The target is an NlpC/P60 domain-containing protein.

Target sequence: MSWNKQVAISYLRTHALGRSHSECARFTRLAILAGGVDIGSPNSHYAKDYGANLIRAGFSEVPPGSMLLPGDVAVIQPYPGGNGIGHMTMYDGMTWISDFVQSGMYPGPGYRRLHPSFKIYRMN

Starting binder sequence: MDELLKEVEELYGNRVKIIAILMKELMRLKKNGNVTEKEFKDVMANLKVLYELPEDDDEDFMELANDIAYAIINIRKKHGVKDEHHQ

Predicted starting complex, target first:
Amino acid sequence: MSWNKQVAISYLRTHALGRSHSECARFTRLAILAGGVDIGSPNSHYAKDYGANLIRAGFSEVPPGSMLLPGDVAVIQPYPGGNGIGHMTMYDGMTWISDFVQSGMYPGPGYRRLHPSFKIYRMN
Amino acid sequence: MDELLKEVEELYGNRVKIIAILMKELMRLKKNGNVTEKEFKDVMANLKVLYELPEDDDEDFMELANDIAYAIINIRKKHGVKDEHHQ
Repeated sequence: MSWNKQVAISYLRTHALGRSHSECARFTRLAILAGGVDIGSPNSHYAKDYGANLIRAGFSEVPPGSMLLPGDVAVIQPYPGGNGIGHMTMYDGMTWISDFVQSGMYPGPGYRRLHPSFKIYRMN
Repeated sequence: MDELLKEVEELYGNRVKIIAILMKELMRLKKNGNVTEKEFKDVMANLKVLYELPEDDDEDFMELANDIAYAIINIRKKHGVKDEHHQ
């Protein structure tokens, strides 16, 4: 089965929680699995380390500044003084969804203030 | 679940107590030499932001509070400090 980003997005929309529960990587991985791609998990299980898993599974890094498309996955690095895990989330065409519906790509005030680096991944 | 993170979650909505617990734990690490200067500065900066968040941002408050709790837990582990009951 090929990649079905609409199924992945639907998974997140129907499973998203009312607020963050620190399960962004698990929810995003399960959404991608529902869309037909098993990305596995890194040894750390940390969101910040998922880039390699996405690449190995057939996603490609999207050049900085490119227009976002539904199904795009952001892998965001941790910010200083935070939990050290980073964040992973999927764009649905209007907003970003992980284990909760986010107001923007950066999921919380530490990320919004410190703007840690990120990469966007896409599978066509 | 680590006791600090559980305590922060159980105090949902009680900003004064959450800030107090996080500050107490961070200052204890500093007093006992169980945190580097950089670690302390980074966590303290986030704790100051937590203190300054608008009162109608409970979701943002809890997100940042949990991140700070995790940061403290990770610093404890890195420096070999056992998880303790709060006094």

All structures and binding changes described here are computational predictions, not laboratory measurements.

## Variant 1

D42T/D60I/L64T sharply decreases predicted affinity, leaving no reliable bound structure. In the starting design, binder Asp42 rests on target Pro80, Asp60 and Leu64 touch target Pro109, and Asp60 forms a salt bridge with target Arg112. Isoleucine cannot keep that bridge and threonine offers less hydrophobic surface than leucine, so either could contribute.

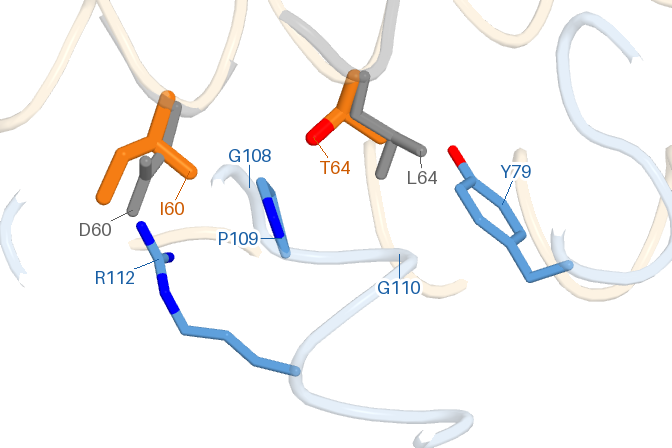
D60I and L64T overlaid on the parent pose near target Pro109 and Arg112, with old side chains gray, new ones orange and target residues blue. Each close-up shows one of several predicted models, with close polar atoms joined by dashes; the discussion ignores those that don't recur across predictions.

## Variant 2

E63P/A71P is predicted to bind far worse, and its placement is uncertain. Binder Glu63 had hydrogen-bonded to target Ser20, and Ala71 lay against target Gly82. Both sit in helix 4, which prolines probably distort by breaking backbone hydrogen bonds.

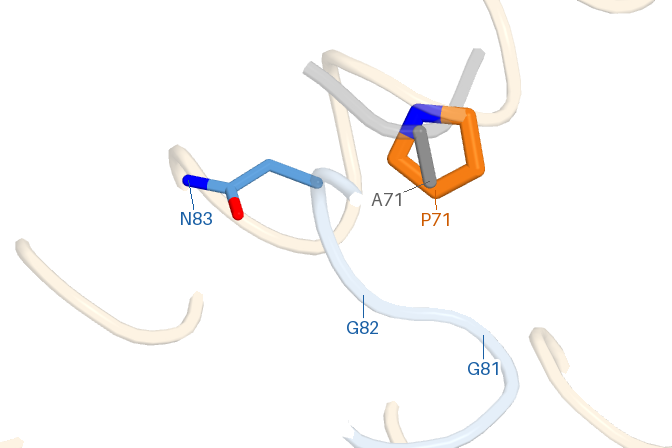
A71P beside target Gly81, Gly82 and Asn83.

## Variant 3

The calculation strongly disfavors D42K/N46V/D67H. In binder helix 3, Lys42 still meets target Pro80, but Val46 only packs where Asn46 hydrogen-bonded to target Arg113 and the Pro80 and Gly81 backbone. Binder His67 keeps the bond to target Tyr79 but loses the one to Asn83, and contacts with target Arg19 also vanish. The missing hydrogen bonds are a likely cost.

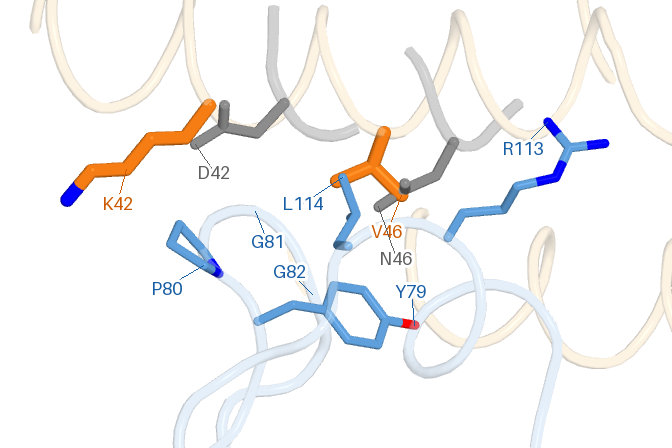
N46V and D42K near target Tyr79, Pro80, Gly81 and Arg113.

## Variant 4

With E59R/D60R/A71F, predicted affinity falls steeply and no dependable complex emerges. Binder Glu59 only grazed target Gly18, but reversing the charge at 60 would confront target Arg112 with another arginine. Phenylalanine may also be too bulky for the spot where binder Ala71 meets target Gly82.

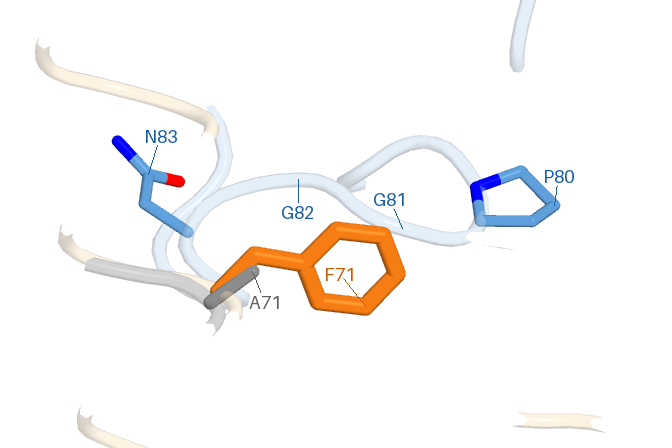
A71F overlaid on the parent pose near target Gly81, Gly82 and Asn83.

## Variant 5

D42A/E63Q leaves predicted binding essentially unchanged. Binder Ala42 still touches target Pro80, suggesting that this contact needs no carboxylate. Binder Gln63 packs against target Ser20 and trades its hydrogen bond there for one to the Pro107 backbone, apparently an even exchange. The starting design remains the parent sequence.

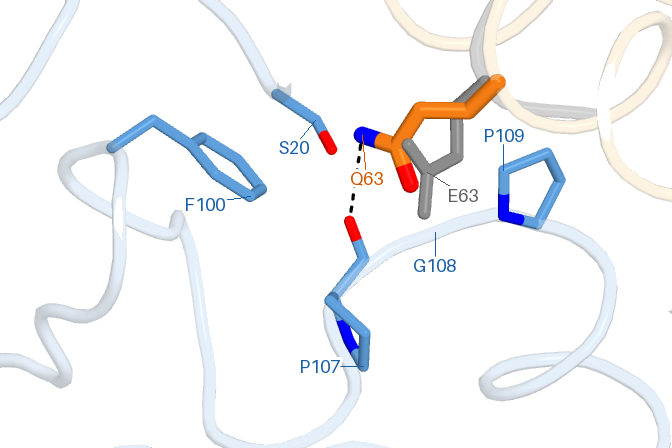
E63Q among target Ser20, Pro107 and Gly108.

## Variant 6

L53Q/D67S/A71T is expected to hurt considerably. Binder Gln53 stays on target Pro109, and Thr71 gains a bond to the target Asn83 backbone. Ser67, however, scarcely reaches target Tyr79 and Asn83, both hydrogen-bond partners of Asp67, and binder Asn46 loses its bond to target Pro80. The new contacts seem unable to replace this network.

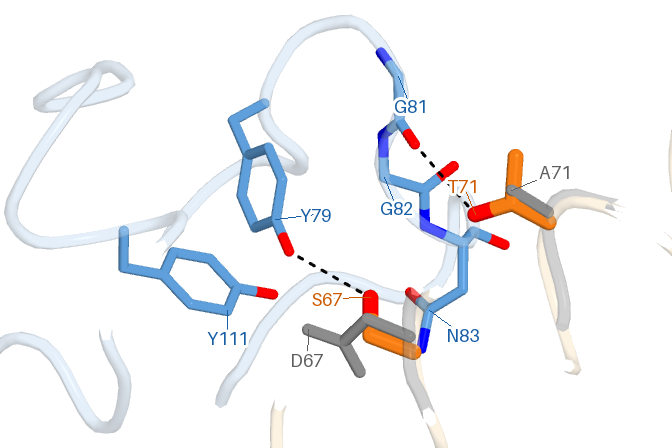
D67S and A71T near target Tyr79, Gly82 and Asn83.

## Variant 7

D42A/V49E makes no appreciable difference to predicted affinity. Binder Ala42 again keeps target Pro80. Where Val49 only packed against target Arg113, Glu49 adds a salt bridge to it and reaches Pro109. Desolvating the new charge may cancel what the bridge provides.

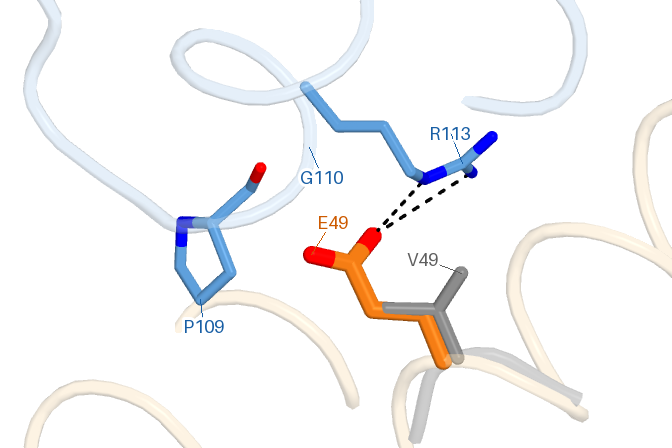
V49E beside target Pro109 and Arg113.

## Variant 8

D42Q/E63R/Y70N is predicted to weaken binding. Binder Gln42 and Asn70 keep their respective target partners, Pro80 and Asn83, although Val43 leaves target Gly81. Arg63 gives up the hydrogen bond to target Ser20, reaches Phe100 and bonds to the Pro107 backbone. The contacts offer no clear explanation, but added positive charge may suit this arginine-bearing surface poorly.

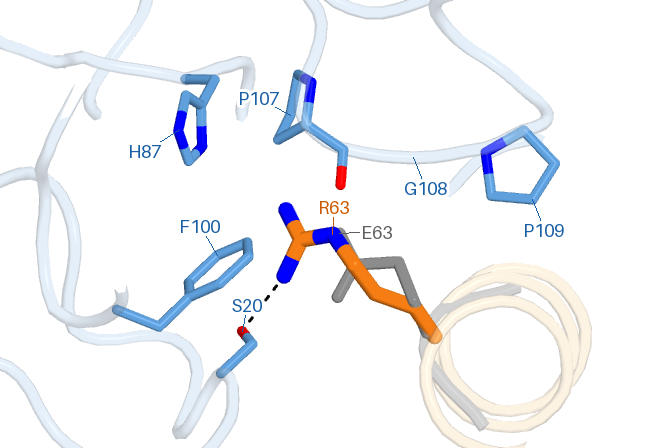
E63R near target Ser20, Phe100 and Pro107.

## Variant 9

Predicted affinity decreases with N46S/D60N/E63Q. The shorter binder Ser46 bonds to the target Gly81 backbone but no longer to Pro80 or Arg113. Asn60 loses the salt bridge with target Arg112, Gln63 makes only glancing contacts, and binder Glu59 replaces Glu9 and Tyr12 at target Arg19. Since E63Q was tolerated in variant 5, the other two mutations are likelier causes.

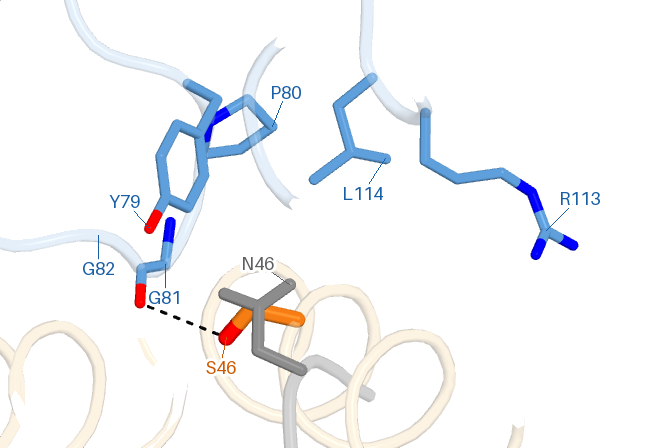
N46S near target Pro80, Gly81 and Arg113.

## Variant 10

E59D/E63Q is predicted to bind better and becomes the parent sequence. Binder Asp59 lies against target Arg19, whereas Glu59 only brushed Gly18. Gln63, whose amide can donate hydrogen bonds, packs against target Ser20 and bonds to the backbone of Pro107 and Gly108, while binder Val43 slips off target Gly81. E63Q gave no gain alongside D42A, so the benefit may come from Asp59 or the combination.

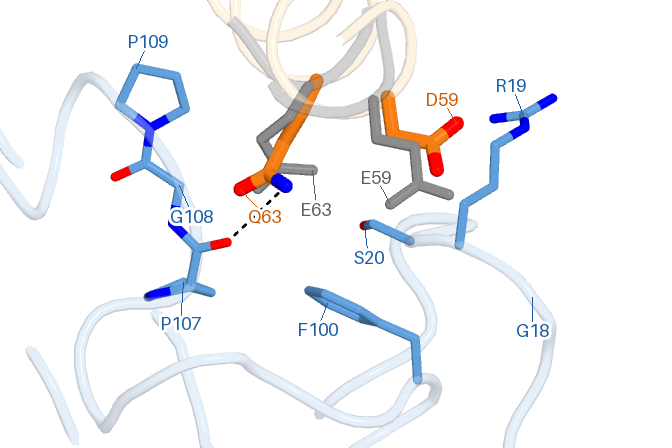
E63Q and E59D near target Arg19, Ser20, Pro107 and Gly108.

## Variant 11

L64K/D67N/I68H is strongly disfavored by the calculation, which finds no convincing binding mode. Lysine puts a charge where binder Leu64 covered target Pro109, and asparagine removes the charge with which Asp67 engaged target Tyr79 and Asn83. Ile68 had no consistent target contact, so histidine there might act through helix packing.

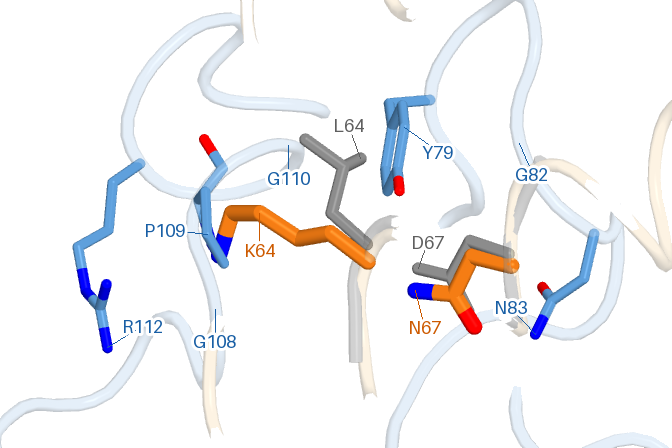
D67N and L64K overlaid on the parent pose near target Tyr79, Asn83 and Pro109.

## Variant 12

Y12A/N46V/Y70K lowers predicted affinity. Binder Ala12 abandons target Arg19, as does Asp59, and Gln63 loses target Ser20 and its bond to Pro107. Val46 again packs on target Tyr79 and Gly81 without asparagine's hydrogen bonds. A new bond from binder Lys70 to target Ser22 apparently cannot compensate.

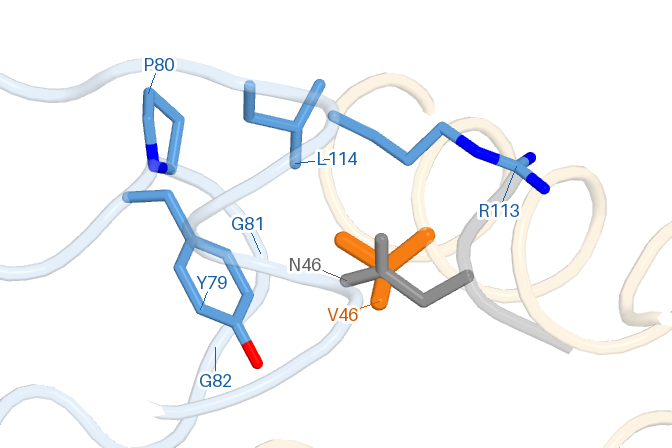
N46V near target Tyr79, Pro80, Gly81 and Arg113.

## Variant 13

D42L/Q63R is predicted to weaken binding greatly. Binder Leu42 retains target Pro80, while Arg63 exchanges glutamine's backbone bonds for hydrogen bonds to target Ser20 and His87. As in variant 8, arginine finds partners but may bring an unwelcome charge. The contacts alone do not explain so large a drop.

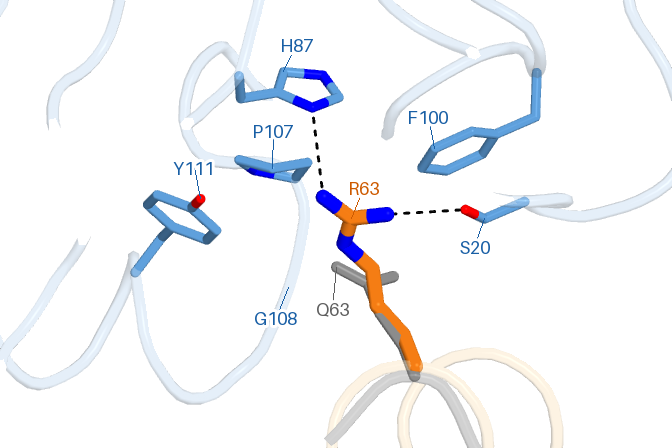
Q63R near target Ser20, His87 and Pro107.

## Variant 14

D42K/Y70F is expected to hurt. Binder Lys42 and Phe70 preserve the contacts with target Pro80 and Asn83, so the interface gives no obvious reason. The charge reversal at 42 could be responsible, but its effect cannot be separated from losing the tyrosine hydroxyl.

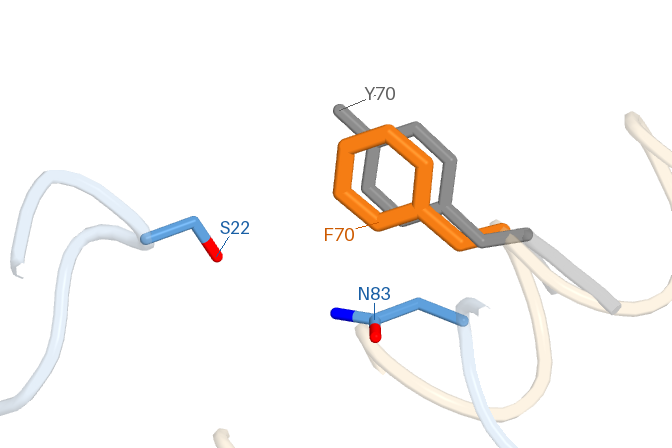
Y70F beside target Ser22 and Asn83.

## Variant 15

The calculation is indifferent to V49L/Y70H, and neither mutation is kept. Binder Leu49 adds target Pro109 to its contact with Arg113, but Asn46 loses its bond to that arginine, so the effects may cancel. His70 lies against target Asn83 as tyrosine did, suggesting that another polar ring can serve.

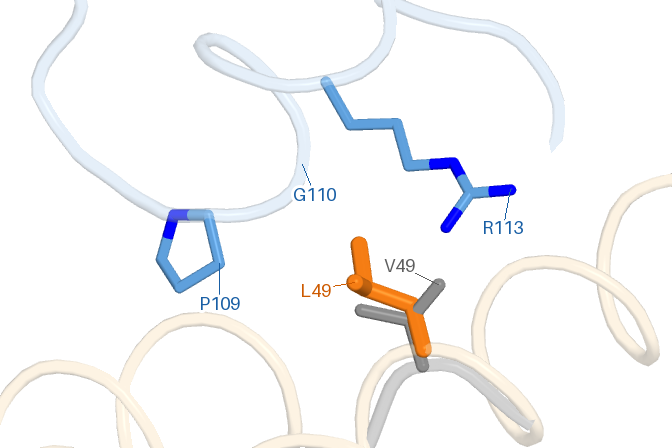
V49L beside target Pro109 and Arg113.

## Variant 16

Predicted affinity drops sharply with D59R/D60G/Y70F. Binder Phe70 keeps target Asn83, and Arg59 still touches target Arg19, now with like charges adjacent. Gly60 loses the salt bridge to target Arg112 and most contact with Pro109. Poorer charge matching is a plausible cause, and glycine may also loosen helix 4.

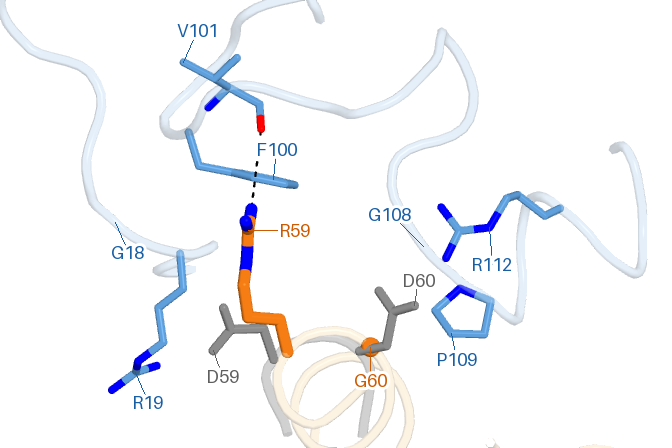
D59R and D60G near target Arg19, Pro109 and Arg112.

## Variant 17

Y12E/D42A/Y51E increases predicted affinity, and all three mutations join the parent sequence. Glu12, in a binder loop, keeps tyrosine's packing against target Arg19 and adds a salt bridge. Binder Met62 also meets Arg19, Val43 regains target Gly81, and Gln63 packs against target Gly108 while losing its Pro107 bond. Ala42 stays on target Pro80, and position 51 has no persistent target contact before or after. The new bridge is an attractive explanation, though no variant isolates it.

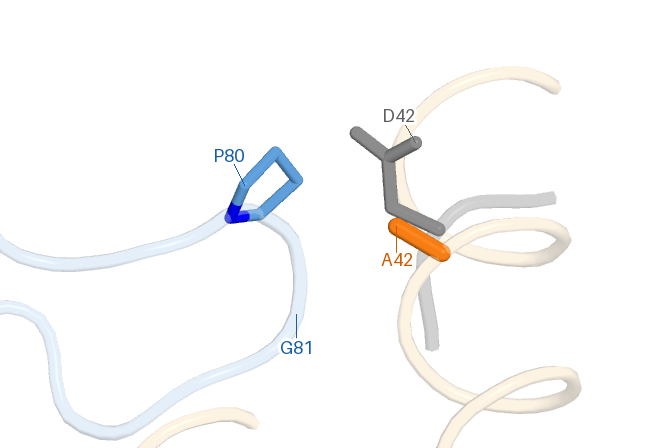
D42A beside target Pro80 and Gly81.

## Variant 18

K30R/V49L is predicted to bind worse. Binder position 30, in helix 2, makes no lasting target contact with either side chain, and Leu49 again spans target Pro109 and Arg113. These contacts do not account for the decrease, but broader packing at 49 has once more brought no net gain.

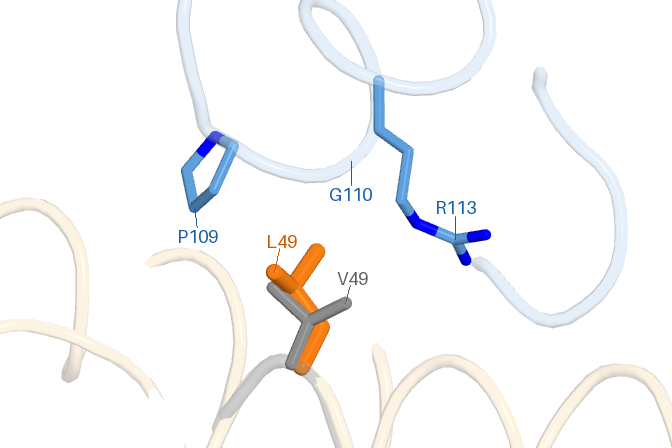
V49L near target Pro109, Gly110 and Arg113.

## What the target wants

Variant 17 is the best design overall, carrying Y12E/D42A/Y51E/E59D/E63Q. It is predicted to bind better than the starting design, with a confidently modelled interface.

Final binder sequence: MDELLKEVEELEGNRVKIIAILMKELMRLKKNGNVTEKEFKAVMANLKVLEELPEDDDDDFMQLANDIAYAIINIRKKHGVKDEHHQ

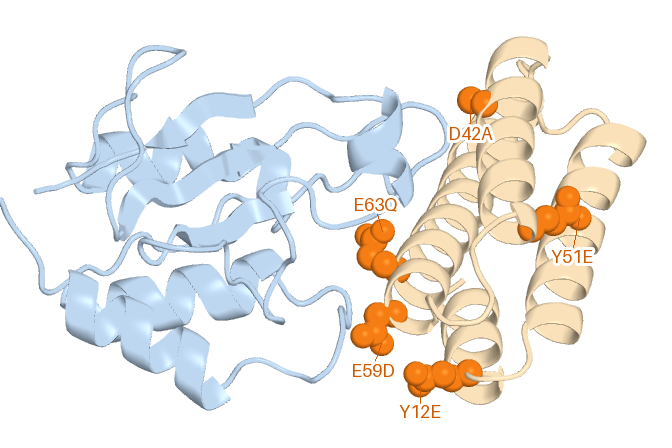
The final complex, with the target pale blue, the binder pale orange and side chains that differ from the start as orange spheres.

The predictions favor acidic binder residues facing the target's arginines: Glu9, Glu12 and Asp59 around Arg19, and Asp60 at Arg112. Another acid at 49, opposite Arg113, shows no benefit. The target loop from Tyr79 to Asn83 is best met by hydrogen-bonding side chains, namely binder Asn46, Asp67 and Asn74, with a small Ala71 against its glycines. Binder Leu53 and Leu64 provide hydrophobic cover for target Pro109, and Gln63 fits between target Ser20 and Gly108. Alanine suffices at binder position 42, valine at 49, and tyrosine or histidine at 70.

The calculation disfavors variants with prolines in helix 4, positive charge at binder positions 42, 59, 60, 63, 64 or 70, or replacements for Asn46, Asp60, Leu64, Asp67 or Ala71. Because every variant combines mutations, these preferences are inferred from patterns rather than established residue by residue.